The target is the NB-ARC domain of the Arabidopsis thaliana disease resistance protein RPP2B.

Target sequence: ELEKLLMFDNDECVRVVGVLGMTGIGKTTVADIVYKQNFQRFDGYEFLEDIEDNSKRYGLPYLYQKLLHKLLDGENVDVRAQGRPENFLRNKKLFIVLDNVTEEKQIEYLIGKKNVYRQGSRIVIITRDKKLLQKNADATYVVPRLNDREAMELFCLQVFGNHYPTEEFVDLSNDFVCYAKGLPLALKLLGKGLLTHDINYWKKKLEFLQVNPDKELQKELKSSYKALDDDQKSVFLDIACFFRS

Starting binder sequence: SSRRERRNRMINSFIEMLEAKRKSLQKELFEASVDGDKDRESELIEQIDQVQLLIDILEEIRDQ

Computed backbone of the complex, before any changes:
Amino acid sequence: ELEKLLMFDNDECVRVVGVLGMTGIGKTTVADIVYKQNFQRFDGYEFLEDIEDNSKRYGLPYLYQKLLHKLLDGENVDVRAQGRPENFLRNKKLFIVLDNVTEEKQIEYLIGKKNVYRQGSRIVIITRDKKLLQKNADATYVVPRLNDREAMELFCLQVFGNHYPTEEFVDLSNDFVCYAKGLPLALKLLGKGLLTHDINYWKKKLEFLQVNPDKELQKELKSSYKALDDDQKSVFLDIACFFRS
Amino acid sequence: SSRRERRNRMINSFIEMLEAKRKSLQKELFEASVDGDKDRESELIEQIDQVQLLIDILEEIRDQ
């Protein structure tokens, strides 16, 4: 379990623990649960959501400034004027979670080296990329897939609003859950695509997916994503043309 | 075809302009954060989010 790898009761070390898994496996949820159950043990704490997207949007310098502001009880530290605030970092037991890390430079910029942190501090790095953890983590927790019961409950919640299928859909629900192989994102997307359709649509969809299971799941995921964007494309082009003048 | 290439060059040119704007806004956002100017910080976040939405839509249009 992730909590065991973090060794919260050992105040004589700094631990960096990786949370590894595929997109849609529940990495962020697992880390968030552990974070919320344990942040009270620390003098400063922060959960930085979606580093890939937020660093692209707002820039790493801004993310770092906001991180320091939160960790240091609202003190505003100008890293340009003072450099890296190592004295502050050594004086506080910190709990930092980095969500959706995709590049080494993100870790280097936001965390730096372990030796600047007070013993007892904990850092969690959530990523899909095993290579990032090989160089940076003391231990790695690989997030497991949903078991059959958990997968069925999630699927049924998406389609029926209940934790169980209606009687006439039991066998088909089992087949779709088996097809999704315990991946929460696949279960949600398959369920969303089946919502409001009748049993004949379900049968045809399943038959189609079973002919080329891995390829067809990838196509279904791509199709659902692209369909959400079509109306946005038209509106966006009109806006872009307007602002060119 | 040259029509598609022309279209994509126009789209790429617009994306590059928006990326330059995003970079300029990111610099201002960092400075606003260092200065503690929360009202300006919020305004810049809204502007960046609008620029990013435009970039995302243009990329999707180009890739079709």

All structures and binding effects described here are predictions, not measurements.

## Candidate 1

What follows from changing the binder's Q to F at position 26, I to D at 48, L to F at 54 and I to Y at 57?

The candidate is predicted to bind far worse. Binder Q26 and I48 originally lie against target R57 and Y58, and L54 and I57 against target F236. The mutant cannot be placed reliably, and no single mutation can be blamed.

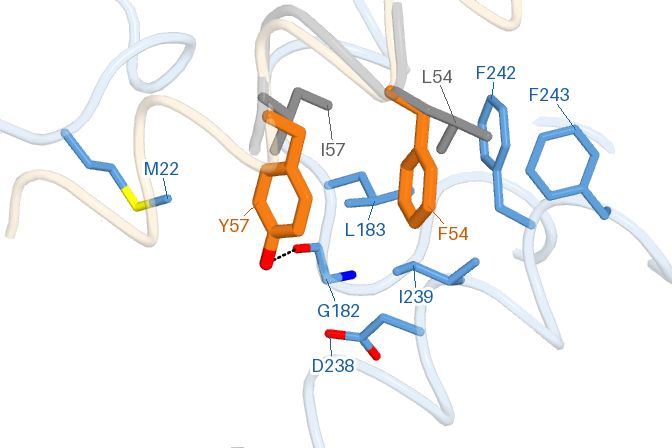
Positions 54 (L to F) and 57 (I to Y) near target I239, F242 and F243, with old side chains gray, new ones orange and target residues blue. In every panel, a dashed line is a polar contact in that particular model; a bond that most other predictions lack is treated as absent in the text.

## Candidate 2

How does the binder fare with D to T at position 35, Q to R at 52, D to E at 56 and E to Q at 60?

It scores far below the parent sequence, with no dependable binding geometry. Of the replaced residues, only Q52 makes substantial contact, against target R57. An arginine there might repel R57, though this mutation is not isolated.

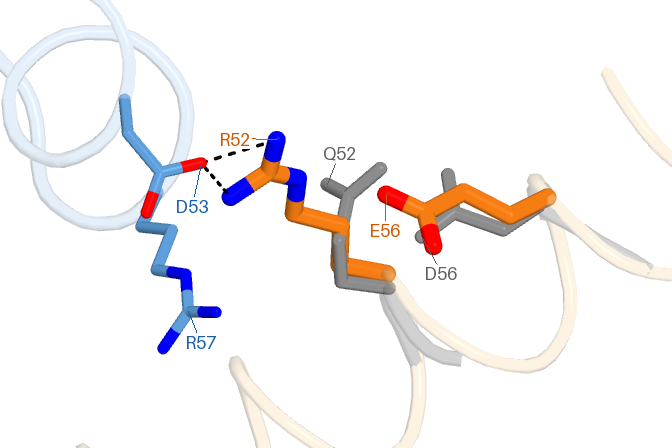
Positions 52 (Q to R) and 56 (D to E) with target D53 and R57.

## Candidate 3

What do F to L at position 30 and V to I at 34, both in the first helix, do?

They are expected to enhance affinity slightly, and both are carried forward. Binder L30 keeps the contacts with target P61, Q65, V79 and R80, so an aromatic ring seems unnecessary. The larger I34 adds target R80 to its neighbors Q65 and D78, while binder E31 gains a salt bridge to R80.

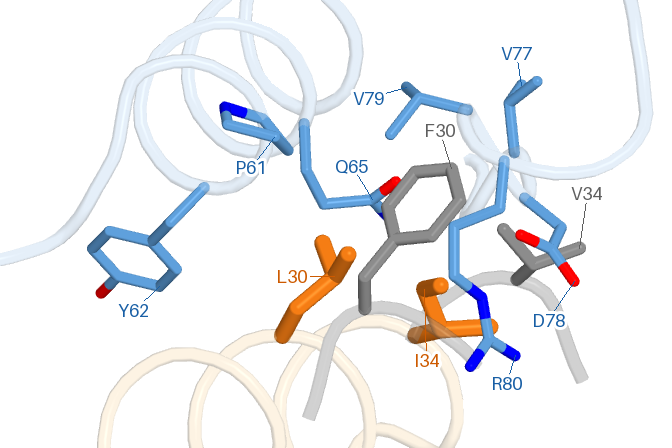
Positions 30 (F to L) and 34 (V to I) with target P61, Q65, D78 and R80.

## Candidate 4

Does E to D at position 31, with I to L at 61, make a difference?

Predicted binding is about the same, so the parent sequence stays. The shorter acid still pairs with target R80. Binder L61 settles more closely against target F236, without evident benefit.

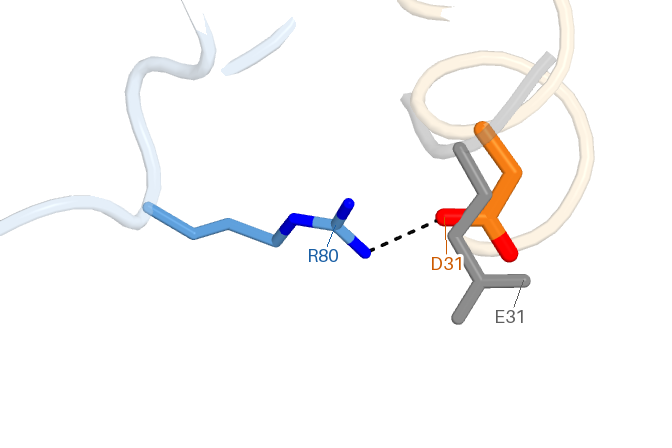
E to D at position 31, beside target R80.

## Candidate 5

What if E to D at position 31 comes with Q to H at 52, L to E at 53 and D to N at 63?

This is a better predicted binder and becomes the parent sequence. The binder shifts, with D31 keeping the salt bridge to target R80. Binder H52 stays against target R57 and adds a hydrogen bond to target D53, while binder E53 and N63 make no lasting contact. The gain belongs to the mutations as a group.

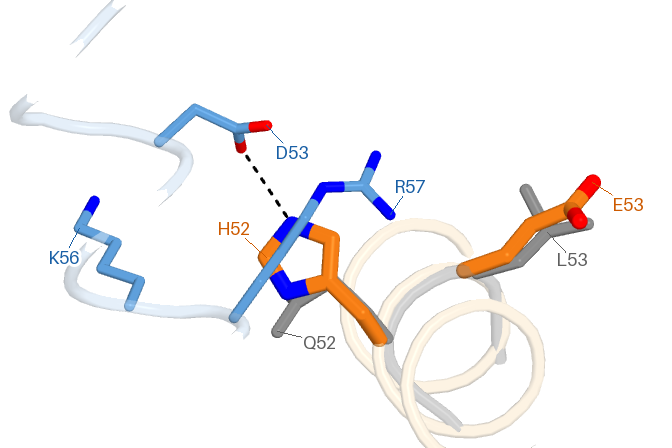
Positions 52 (Q to H) and 53 (L to E) with target D53, K56 and R57.

## Candidate 6

What comes of E to Q at position 28 and I to V at 34?

The candidate scores level with the parent sequence and is set aside. Position 28 stays clear of the target. Valine retains isoleucine's contacts and adds a backbone hydrogen bond to target N76, with no net gain.

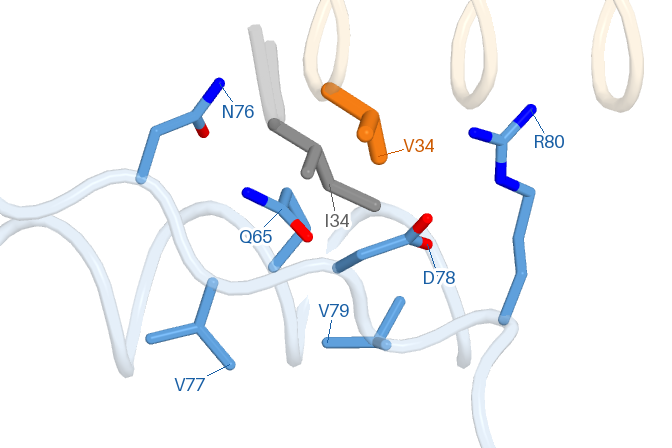
I to V at position 34, with target Q65, N76, D78 and R80.

## Candidate 7

Does reversing a charge, K to E at position 23, matter?

Expected affinity hardly changes, and K23 stays. Although the binder shifts, neither side chain steadily engages the target, which probably explains the tolerance.

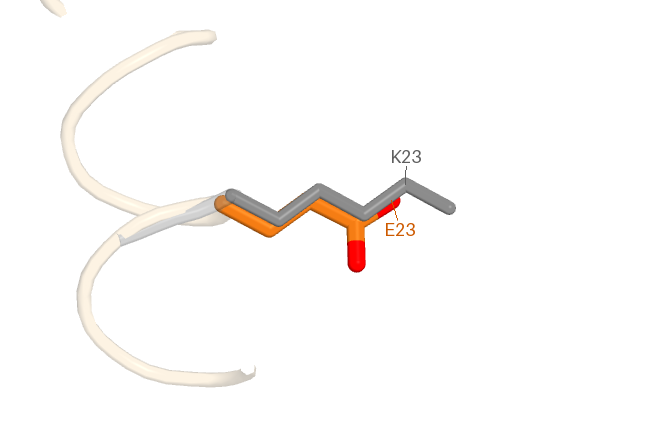
K to E at position 23, with no target residue nearby.

## Candidate 8

How does I to V at position 34 perform alone?

It is predicted to bind about as well, and I34 stays. Both branched side chains rest against target Q65, D78 and R80, so isoleucine's extra carbon appears dispensable.

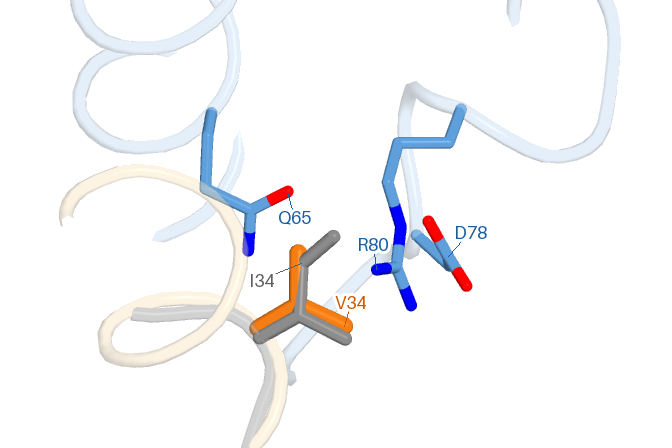
I to V at position 34, with target Q65, D78 and R80.

## Candidate 9

What happens on reverting H to Q at position 52 and N to D at 63?

The result is a comparable predicted binder and is not adopted. Binder Q52 loses the hydrogen bond to target D53 but still meets R57, and binder D63 reaches target K219. That bond therefore seems inessential, unless other contacts compensate.

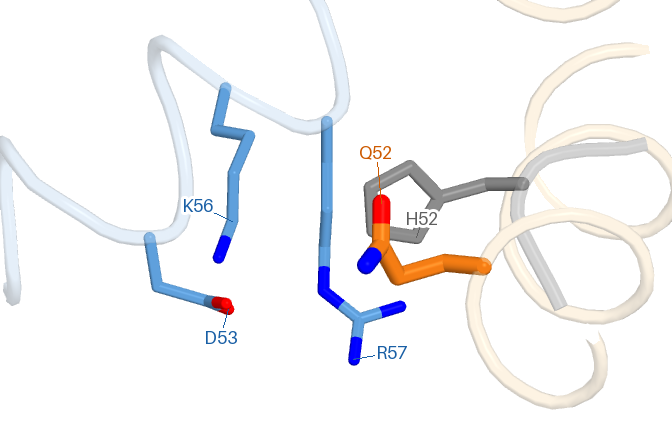
H to Q at position 52, with target D53, K56 and R57.

## Candidate 10

What does N to Y at position 63, near the binder's end, do?

It leaves predicted binding about unchanged and is not kept. The binder shifts, but the aromatic ring, like the asparagine, finds no stable partner.

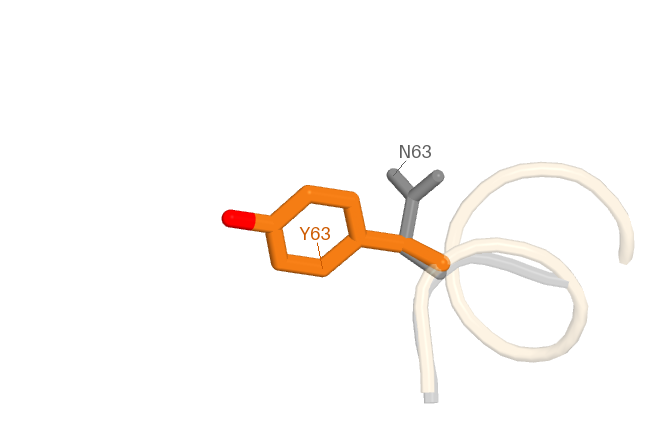
N to Y at position 63, with no target residue nearby.

## Candidate 11

How do S to H at position 33 and I to D at 48 affect the design?

They are expected to reduce affinity greatly. Binder H33 reaches beyond target Y62 to Q65 and K66, while D48 keeps target Y58 but loses R57. The binder shifts, and its R22 lets go of target K56. Crowding at 33 or charge at the formerly hydrophobic 48 could be responsible.

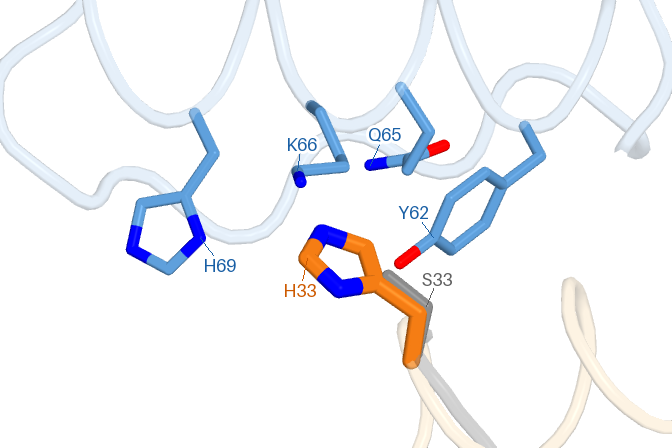
S to H at position 33, with target Y62, Q65, K66 and H69.

## Candidate 12

What about R to K at position 22, S to F at 33, I to W at 34 and H to Y at 52?

This is a far poorer predicted binder. Binder K22 and Y52 preserve their hydrogen bonds, and F33 touches more of the target than serine does. Binder W34, however, trades target Q65 and R80 for the loop residues N76 and V77, and binder Q26 no longer lies against target R57. The large rings may disturb a close fit.

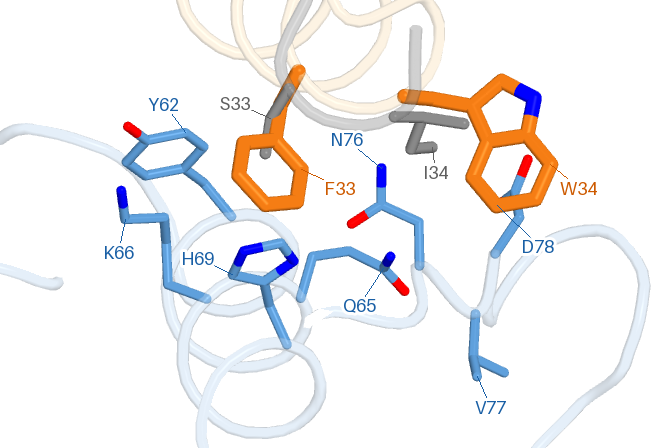
Positions 33 (S to F) and 34 (I to W) with target Y62, H69, N76 and D78.

## Candidate 13

What is the effect of Q to M at position 26 alone?

The mutant is predicted to bind far worse and has no reliable placement. Glutamine's amide hydrogen-bonds to the backbone of target K56 and R57. Methionine is similar in size but cannot donate such bonds, suggesting that they anchor the binder. Their loss could also explain candidate 1.

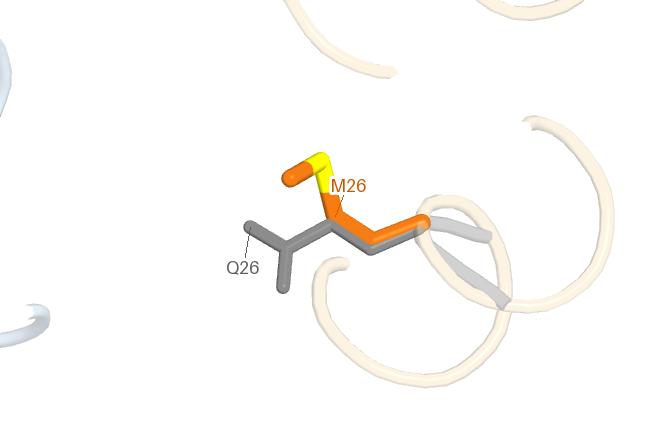
Q to M at position 26, with no target residue nearby.

## Candidate 14

Does D to E at position 49, in the second helix, change anything?

It scores below the parent sequence. Binder D49 forms a salt bridge with target R57 and a hydrogen bond with Y58, and glutamate keeps only the latter. With charge unchanged, the extra length probably misplaces the carboxylate.

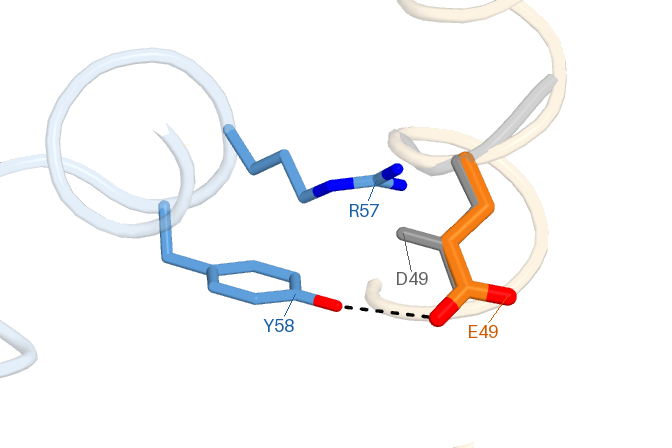
D to E at position 49, with target R57 and Y58.

## Candidate 15

What results from L to A at position 30, D to E at 31, H to Q at 52 and I to L at 61?

The candidate is a much poorer predicted binder. Alanine keeps target P61 but loses Q65, V79 and R80, and the binder shifts. The other substitutions involve residues tolerated earlier, so lost hydrophobic bulk at 30 is the likeliest cause, though untested alone.

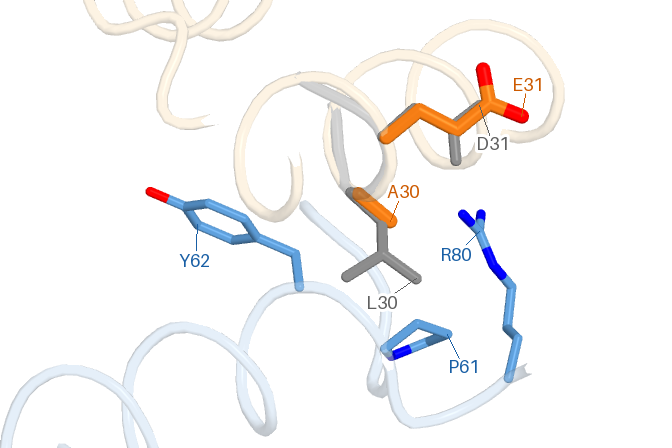
Positions 30 (L to A) and 31 (D to E) with target P61, Y62 and R80.

## Candidate 16

How does Q to P at position 50, within the second helix, turn out?

It scores slightly above the parent sequence and is carried forward. Neither residue holds a contact with the target, and proline usually strains a helix. Binder H52 gains contact with target K56, but binder D56 nears the like-charged target D53. The contacts do not clearly explain the gain.

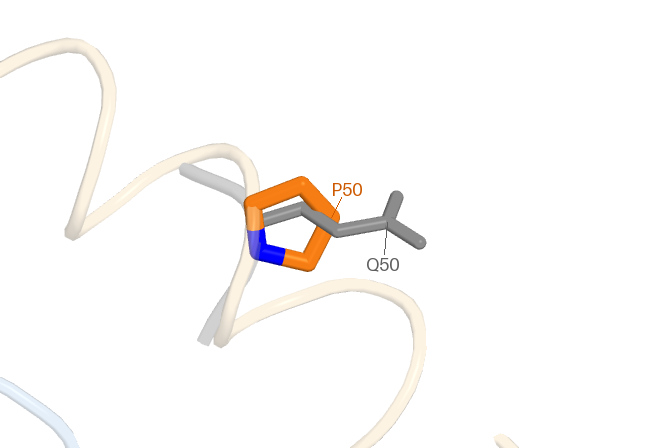
Q to P at position 50, with no target residue nearby.

## Candidate 17

What follows from R to P at position 3, R to K at 4, I to A at 45 and E to A at 60?

Expected affinity is about the same, and none is kept. Positions 3, 4 and 60 have little or no target contact. Alanine at 45 gives up most of the contact with target Y58, suggesting that this contact is secondary.

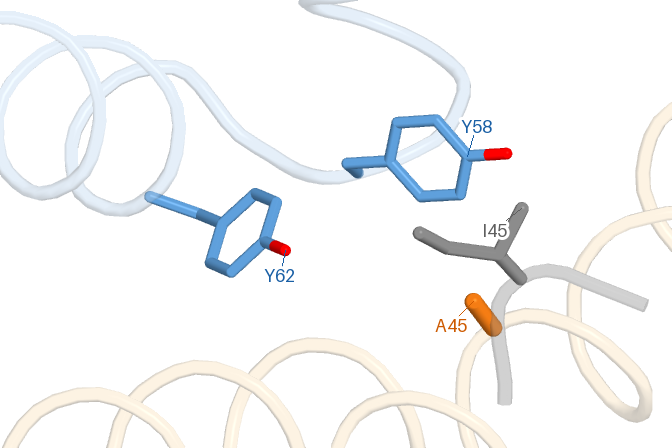
I to A at position 45, with target Y58 and Y62.

## Candidate 18

How does the binder respond to K to F at position 21, I to L at 34, H to Q at 52 and E to D at 53?

It is predicted to bind worse. Binder L34 still meets target Q65 and D78, and binder D53 keeps a salt bridge that E53 now makes with target R57. Binder Q52 loses target D53 and K56, while F21 finds target I239, A240 and R244 as the binder shifts. That new patch may draw it out of position, but the cause is uncertain.

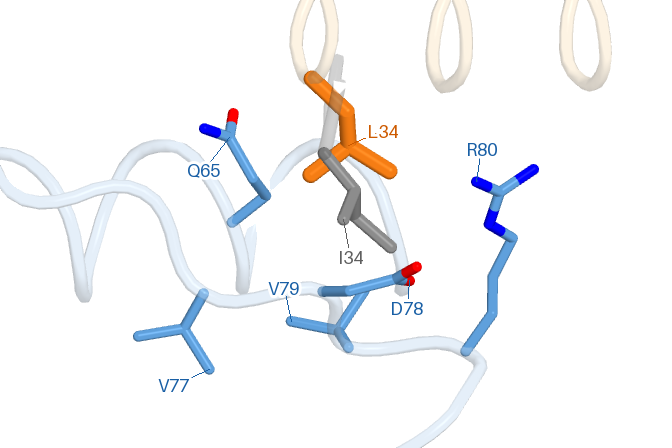
I to L at position 34, with target Q65, D78 and R80.

## Candidate 19

What does I to V at both positions 34 and 48 do?

The candidate scores alongside the parent sequence and is not adopted. Binder V34 adds contact with target R80 and a backbone hydrogen bond to N76. Binder V48 loses target R57 but keeps Y58, as D48 does in candidate 11, so that loss alone is unlikely to explain the earlier drop.

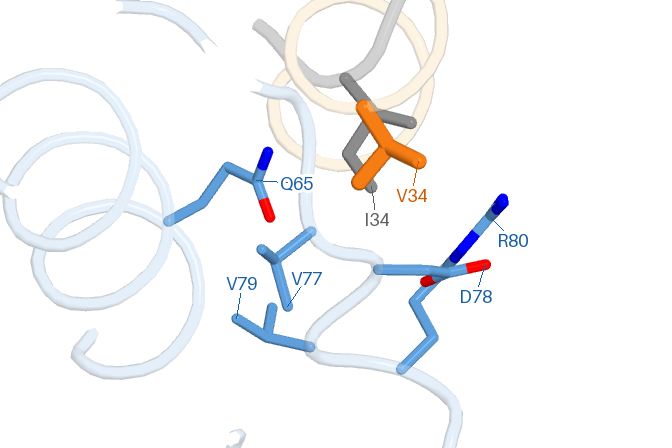
I to V at position 34, with target Q65, D78 and R80.

## What the predictions favor

The best design is candidate 16: SSRRERRNRMINSFIEMLEAKRKSLQKELLDASIDGDKDRESELIEQIDPVHELIDILEEIRNQ

It is predicted to bind far better than the start, with a confidently modelled interface, and carries the new residues L30, D31, I34, P50, H52, E53 and N63.

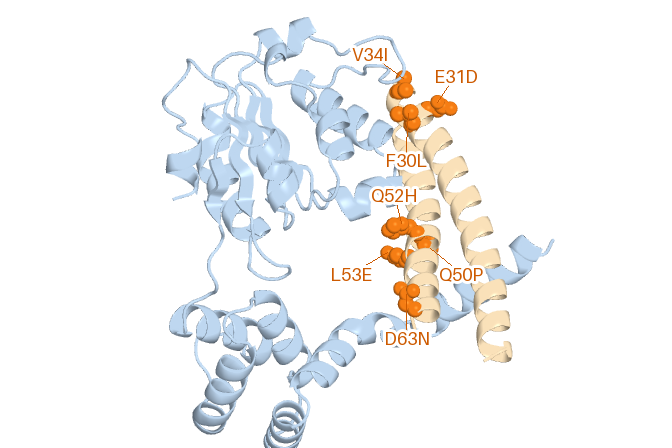
The final complex, with the target pale blue, the binder pale orange and side chains that differ from the start as orange spheres.

The predictions most clearly favor precise polar partners for target K56, R57 and Y58: binder Q26 to bond with the backbone, and the short acid D49 to engage R57 and Y58. Binder R22, H52 and E53 add nearby contacts whose individual value is less certain.

Around target P61, Q65 and the loop from D78 to R80, they favor a substantial hydrophobic residue such as leucine at binder position 30, either acid at 31, and isoleucine or valine at 34. Those two branched residues also suit position 48, against target Y58. Binder L29 and E41 contact target Y62 but remain untested.

The predictions argue against a nonpolar residue at 26 or a longer acid at 49. Judging from combined mutations only, they also disfavor alanine at 30, rings in place of the small S33, tryptophan at 34, aspartate at 48 and arginine at 52. Extra contacts around target F236 to R244 bring no consistent predicted benefit.